Client: The target is a helix-turn-helix domain-containing protein from Blautia: MEYNKTELKKYNYLIGQKIKVIRDLKGFKQDYVSEKLGISSGHYSNIENGHKTCTLYILIKLCQILDTTPNEILSDCVPLDHDEKETFIIEMQRSLKADEKEFLVAFQMILNKYLEDKR

The starting nanobody is: QVQLVETGGGLVQPGGSLRLSCTASGFTFSKFAARWVRQAPGKGLEWLSGILNDGSFTTYADSVKGRFTISRDNAKNTLYLQMNSLQPDDTAVYFCAANQSSLVKGRPDDDRQEYWGQGTQVTVSS

A model of the two together, with the target as the first chain:
Amino acid sequence: MEYNKTELKKYNYLIGQKIKVIRDLKGFKQDYVSEKLGISSGHYSNIENGHKTCTLYILIKLCQILDTTPNEILSDCVPLDHDEKETFIIEMQRSLKADEKEFLVAFQMILNKYLEDKR
Amino acid sequence: QVQLVETGGGLVQPGGSLRLSCTASGFTFSKFAARWVRQAPGKGLEWLSGILNDGSFTTYADSVKGRFTISRDNAKNTLYLQMNSLQPDDTAVYFCAANQSSLVKGRPDDDRQEYWGQGTQVTVSS
Repeated sequence: MEYNKTELKKYNYLIGQKIKVIRDLKGFKQDYVSEKLGISSGHYSNIENGHKTCTLYILIKLCQILDTTPNEILSDCVPLDHDEKETFIIEMQRSLKADEKEFLVAFQMILNKYLEDKR
Repeated sequence: QVQLVETGGGLVQPGGSLRLSCTASGFTFSKFAARWVRQAPGKGLEWLSGILNDGSFTTYADSVKGRFTISRDNAKNTLYLQMNSLQPDDTAVYFCAANQSSLVKGRPDDDRQEYWGQGTQVTVSS
């Protein structure tokens, strides 16, 4: 038994409601967001209402469209760490596809080397 | 008659503070989410902060997080923006806006009403 269906429904609802709240606070309409995502308005509405799972790809695009973070969208599901260290990179690693994650790791290494050279 | 009226703008020195108010009339403010948006000279609109109709959730643009605080008093139909550590780049016209919450069960988003204030000038200069 890989998934608890009750738990999946709970997470889909919490994520969908948070997306809806953030969209309200930013003043965007559903049709605008679904257009920017490249999905049907019905599919998007089902994500907000918790009837469909928000995929990692859609989560990444929503963060860009709504100018928000995975931490805010997932805040009721997972207690995400907002420590003073490079929260952006941790959030990117958690929300990126594997190939994008490898790119972020390489960028982090280059930045750290640059900062050491500037000592 | 629906109105949002911003007050509290003015001239302030760098590092100073201002508190903006936005008073709503002609609609049920407590059913509306609210936000602050600014427009610097020659630039587009920049969203700054938003707050749910009951005040239970707030969010901020990175550019103002830690310096600005949004709040609301629904008994007074008023939205606030406390602005601290102001810098010359914060110079702009500040607008409040309110939109009917899309959290109404079963209702499509296209029925939402949205209202805007006329704006108040904030100038940060030595």

Consultant: Every structure and binding effect here is inferred by computation, not observed in an experiment.

Client: Numbering sequentially along each chain, what do the binder edits S102->W and R112->E in CDR3 do?

Consultant: This mutant ranks far lower than the start, our template. Binder S102 hydrogen-bonds to target D24 through both backbone and side chain, while binder R112 only grazes target K29. The mutant has no reliable pose, but tryptophan may be too bulky for the serine's place.

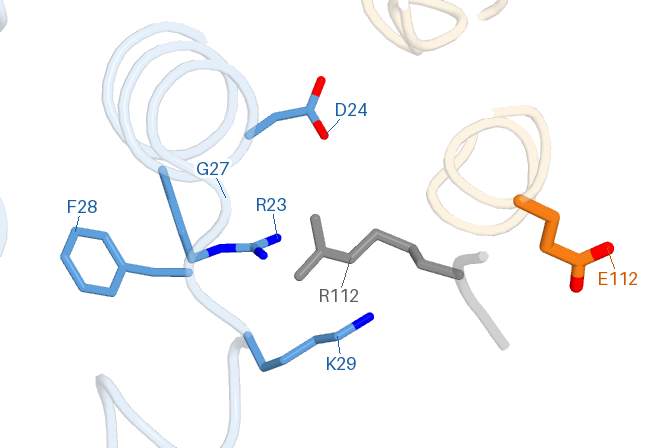
Binder edit R112->E, with the old side chain gray, the new one orange, and target residues including G27, F28 and K29 blue. Here and below, any dashes link polar atoms that lie close in one sampled model; some don't hold up in repeat predictions, and the text doesn't count them.

Client: What about R35->N in CDR1 with R112->W?

Consultant: They bring a large predicted loss. Binder R35 lies against target K26, and the shorter asparagine may not reach it. With no dependable pose and position 112 also changed, the cause stays uncertain.

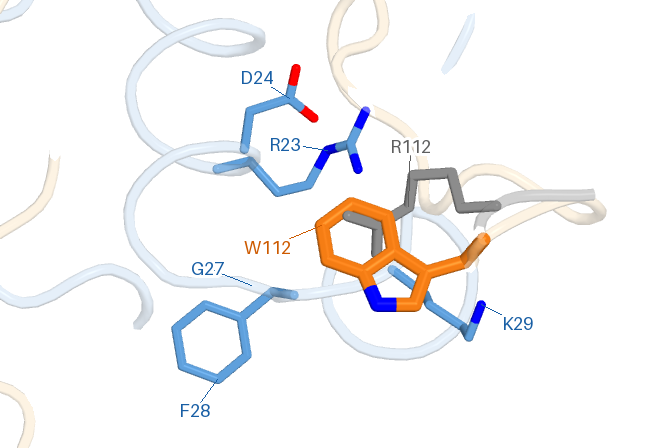
R112->W laid onto the template's pose, near target G27, F28 and K29.

Client: And D109->Q with R112->Q, both in CDR3?

Consultant: The ranking is about the same. Binder D109 forms a salt bridge with target R23 and a hydrogen bond to the backbone of target Q30. Q109 merely brushes target Q30 and D31, and Q112 has no lasting contact. Those bonds seem dispensable, or perhaps removing a negative charge near target D24 offsets their loss.

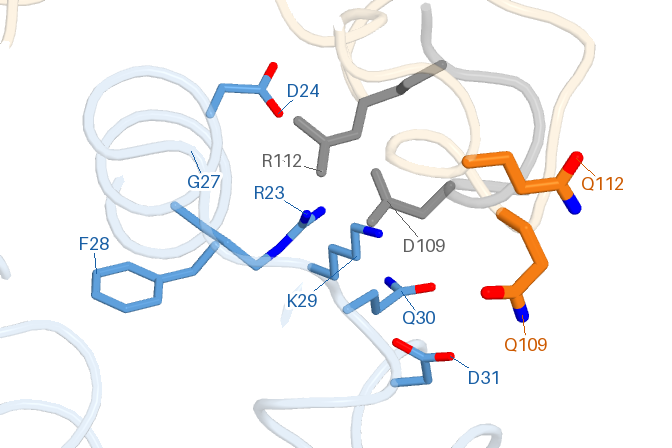
D109->Q and R112->Q with target R23, D24, K29, Q30 and D31.

Client: How do R107->V and D109->E fare in that loop?

Consultant: They are predicted to improve binding, and this mutant becomes the template. Binder E109 still rests on target Q30, without the aspartate's bonds or its closeness to the like-charged target D24. Binder position 107 has no stable contact before or after. The contacts don't clearly explain the gain, and neither edit can take sole credit.

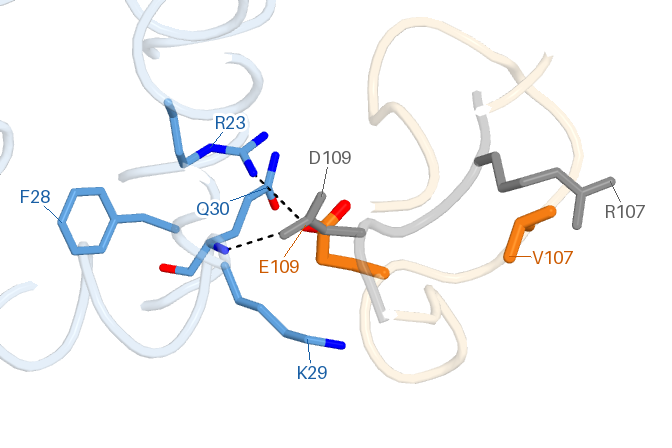
D109->E and R107->V with target R23, F28, K29 and Q30.

Client: What happens with R35->Y plus L52->V in CDR2?

Consultant: The mutant ranks far lower. Binder Y35 still meets target K26 and G27, and binder V52 still meets target V21 and L25. Elsewhere, however, binder S101 loses its hydrogen bond to target D24, so the new shapes may disturb how CDR3 sits.

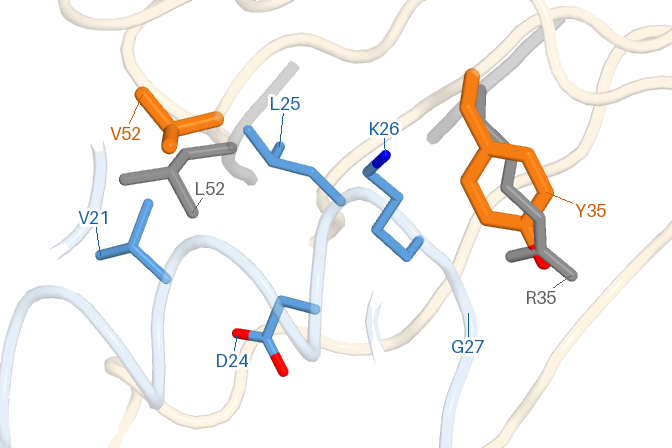
R35->Y and L52->V with target V21, L25, K26 and G27.

Client: Suppose R35->S comes with T59->V in CDR2?

Consultant: That is predicted to impair binding severely. In the template, binder T59 sits against target L25 and hydrogen-bonds to target E72. Valine is similar in size but lacks the hydroxyl, while serine lacks the arginine's reach toward target K26 and G27. Either could matter, as no trustworthy pose emerges.

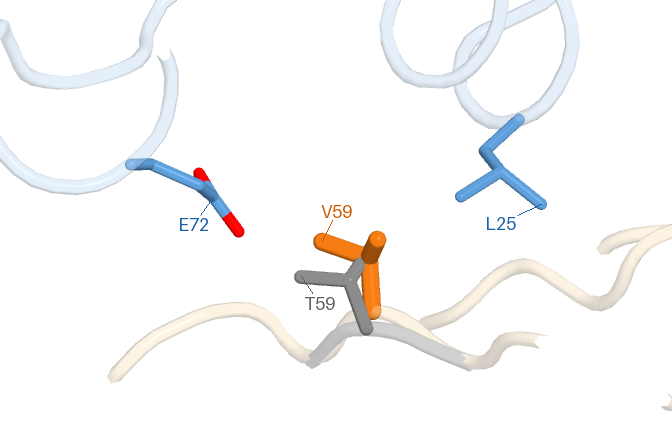
T59->V laid onto the template's pose, beside target L25 and E72.

Client: What of N99->H and S102->R in CDR3?

Consultant: The predicted loss is large. Binder N99 hydrogen-bonds to the backbone of target D24, and binder S102 bonds to target R23 and D24 while touching K20. The mutant cannot be placed reliably. Larger residues may crowd this network, and arginine would bring positive charge near target K20 and R23.

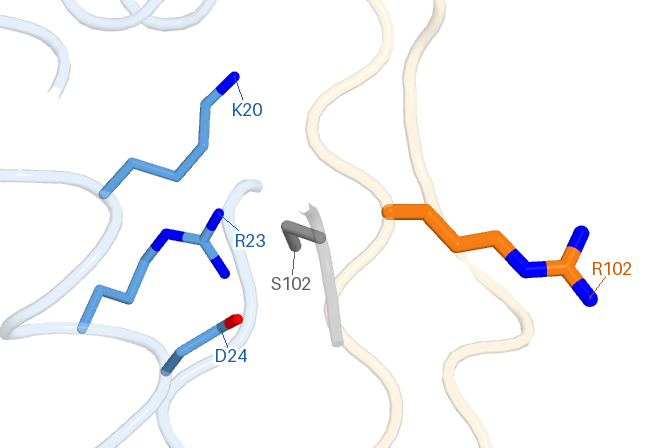
S102->R laid onto the template's pose, with target K20, R23 and D24.

Client: And T59->W with S101->N in CDR3?

Consultant: This pair ranks far below the template. It removes the binder hydroxyls that bond to target E72 and D24, respectively. No firm pose shows what replaces them, but both sites plausibly suit a short hydrogen-bond donor.

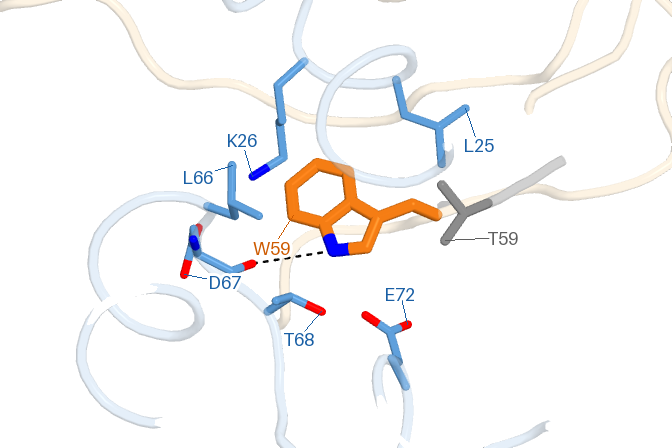
T59->W among target residues including L25, K26 and E72.

Client: How does R35->Y do alongside R112->F?

Consultant: It is predicted to diminish binding sharply, and the pose is unresolved. In the template, binder R112 bonds to target K29 through its own backbone, which phenylalanine could in principle do too. Both mutants carrying Y35 fare badly, hinting that a rigid ring suits target K26 and G27 less than flexible arginine, though neither isolates that edit.

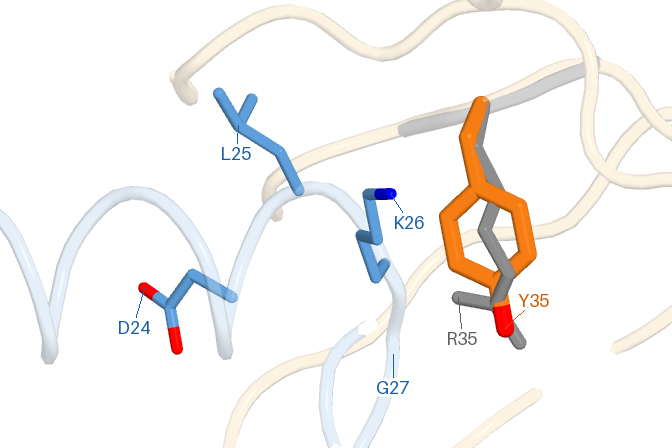
R35->Y laid onto the template's pose, near target K26 and G27.

Client: What about T59->Y with E114->L in CDR3?

Consultant: That gives a large predicted loss. Binder E114 only skims target G27, so suspicion falls more on replacing the compact threonine beside target L25 and E72 with a ring. Without a credible pose, this remains an inference.

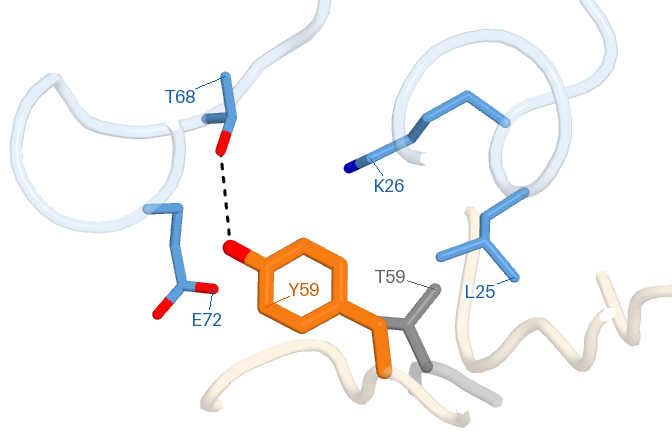
T59->Y with target L25, K26, T68 and E72.

Client: What follows from K31->N in CDR1 and E109->D?

Consultant: Predicted binding is essentially unchanged, so the template stays. Binder position 31 has no persistent contact with either residue. D109 keeps the contact with target Q30 and regains both the bond to its backbone and the salt bridge to target R23, yet the extra bonds bring no evident advantage.

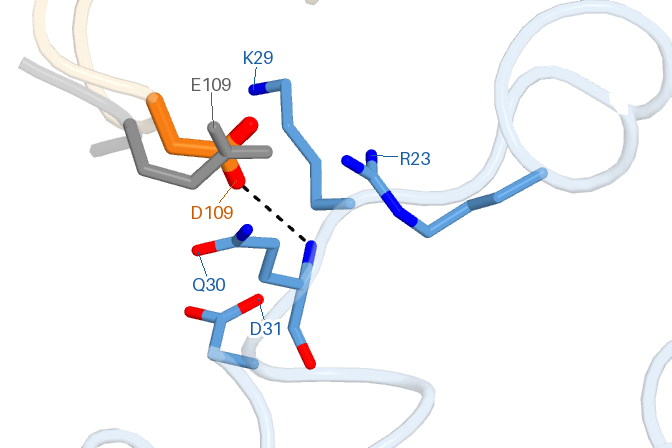
E109->D with target R23, K29, Q30 and D31.

Client: And E109->D with N53->H in CDR2?

Consultant: This ranks about level with the template and is not carried forward. Binder position 53 makes no steady contact either way, and D109 again bonds to target R23 and Q30. Such polar bonds may do little more than repay the cost of displacing water.

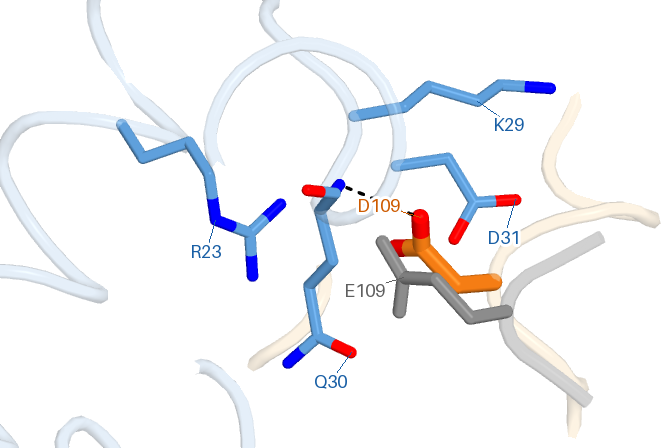
E109->D beside target residues including R23 and Q30.

Client: How about L52->T with D111->E in CDR3?

Consultant: They are predicted to boost binding, making this the new template. Binder L52 touches target V21 and L25, whereas the smaller T52 touches only L25. Binder position 111 has no regular contact in either form. Elsewhere, binder N99 gains a hydrogen bond to target D24, and binder D110 is no longer close to the like-charged target D31. A subtle resettling of CDR3 may explain the gain, with either edit responsible.

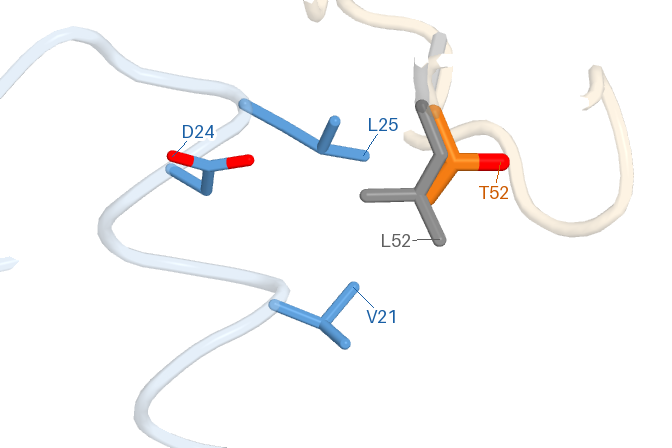
L52->T with target V21, D24 and L25.

Client: What do L103->E and E109->T do in CDR3?

Consultant: The mutant ranks lower. Binder L103 nestles against target K20 and V21, but E103 only grazes target Q17. Binder E109, which in this template pairs with target R23 and touches Q30, gives way to a threonine without stable contact. Hydrogen bonds from binder N99 and S101 to target D24, and from binder R112 to target K29, also go. Losing a hydrophobic anchor may loosen the loop.

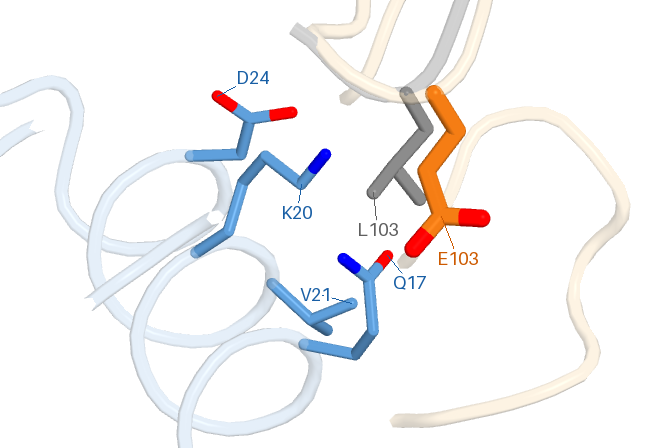
L103->E with target Q17, K20, V21 and D24.

Client: And S101->T with L103->G?

Consultant: These are predicted to impair binding. Binder T101 keeps a hydroxyl but scarcely reaches target D24, and binder N99 also loses a bond to that aspartate. Glycine has no side chain to cover target K20 and V21. The lost packing, the threonine's added methyl or both could be responsible.

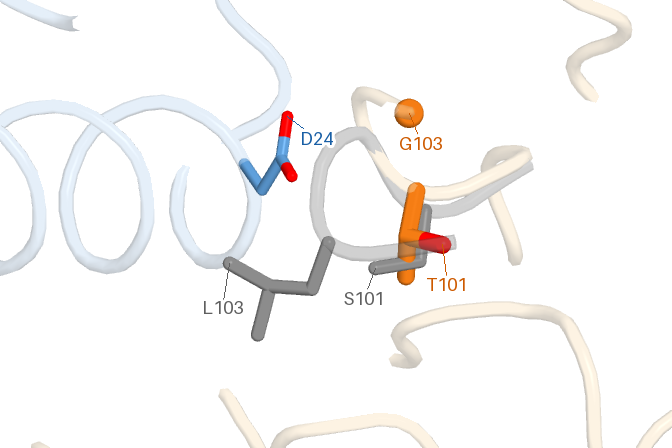
L103->G and S101->T near target D24, with the old binder laid onto the new pose.

Client: What comes of F57->A in CDR2 with S101->Y?

Consultant: A large predicted loss results. The ring of binder F57 covers target V21 and L25, while alanine just brushes L25. Binder Y101 leans on target D24 in place of the serine's hydrogen bond. Hydrophobic cover and polar pairing thus suffer together, and their shares can't be separated.

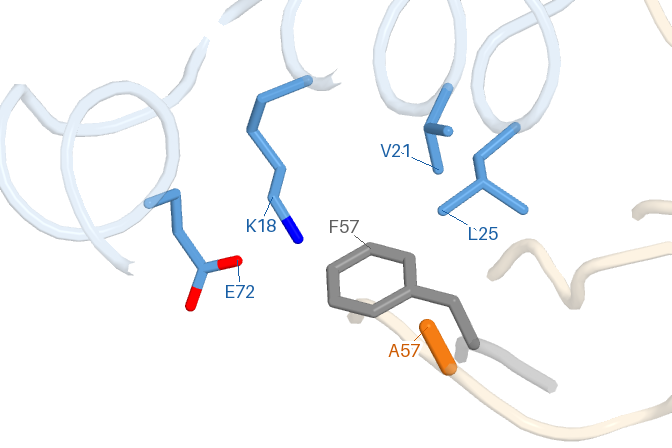
F57->A with target K18, V21, L25 and E72.

Client: How do T59->N and L103->P compare with the template?

Consultant: They rank far lower. Binder N59 keeps the hydrogen bond to target E72 but not the packing on L25, and binder P103 leaves target K20 and V21. Bonds from binder N99 and S101 to target D24, and from binder S102 to target R23, disappear too. Proline's constrained backbone may distort CDR3, though the edit at 59 could contribute.

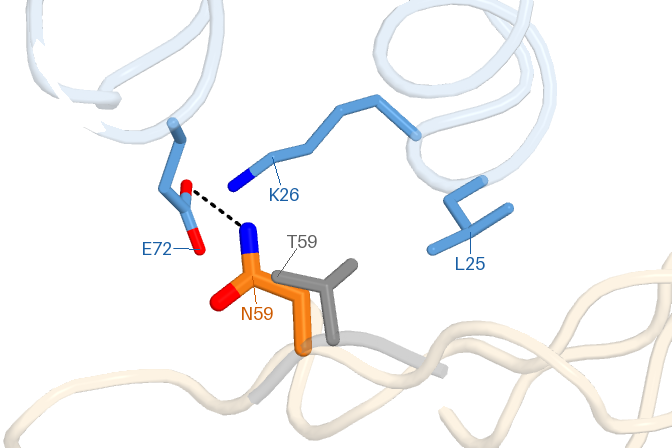
T59->N with target L25, K26 and E72.

Client: And A33->N in CDR1 with G50->L in CDR2?

Consultant: Together they are predicted to diminish binding greatly. Binder A33 fits against target D24, and binder G50 lightly touches target L25. There may be no room for larger side chains, although the mutant has no convincing pose to confirm it.

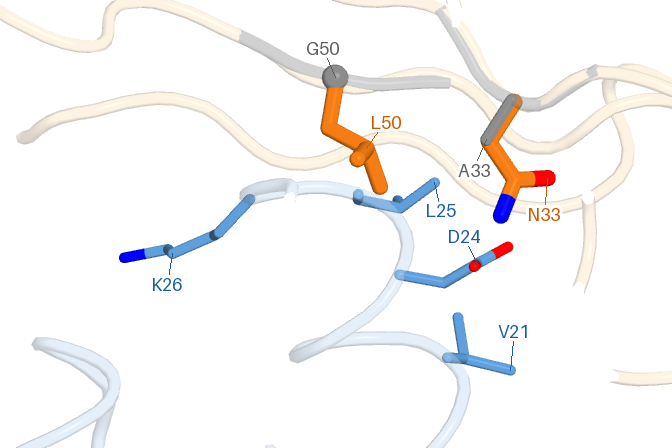
A33->N and G50->L laid onto the template's pose, with target V21, D24, L25 and K26.

Client: Which design ranks highest overall?

Consultant: The template carrying L52->T, R107->V, D109->E and D111->E ranks far higher than the start, and its predicted interface is moderately confident. Its sequence is: QVQLVETGGGLVQPGGSLRLSCTASGFTFSKFAARWVRQAPGKGLEWLSGITNDGSFTTYADSVKGRFTISRDNAKNTLYLQMNSLQPDDTAVYFCAANQSSLVKGVPEDERQEYWGQGTQVTVSS

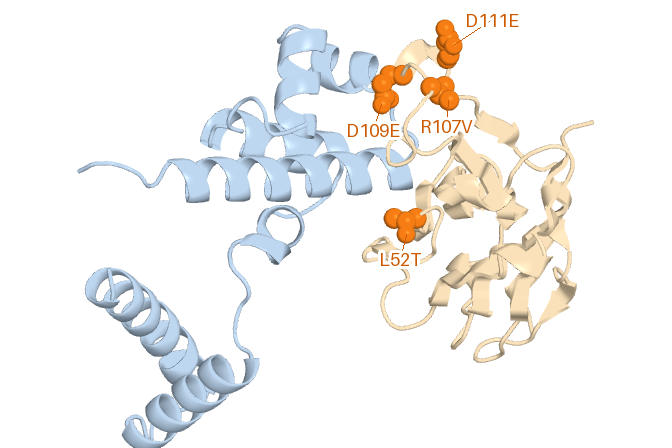
The whole final complex, with the target pale blue, the binder pale orange and side chains that differ from the start as orange spheres.

Client: So what does this target want from a binder?

Consultant: The predictions favor compact residues around target D24: binder N99, S101 and S102 for hydrogen bonds, and A33 for a close fit. They favor hydrophobic cover along the same helix, with binder L103 on target K20 and V21, and binder F57 on target V21 and L25. Threonines at binder 52 and 59 also meet target L25, with T59 bonding to target E72 as well. Binder R35 and the unedited framework residue W47 lie against target K26.

Binder position 109, beside target R23 and Q30, is more forgiving, accepting aspartate, glutamate or glutamine. Since the edits come in pairs, individual preferences are inferred, but the predictions argue against adding bulk at binder 33, 50, 59, 99, 101 or 102, replacing R35 or T59, and giving up the hydrophobic side chains of F57 and L103.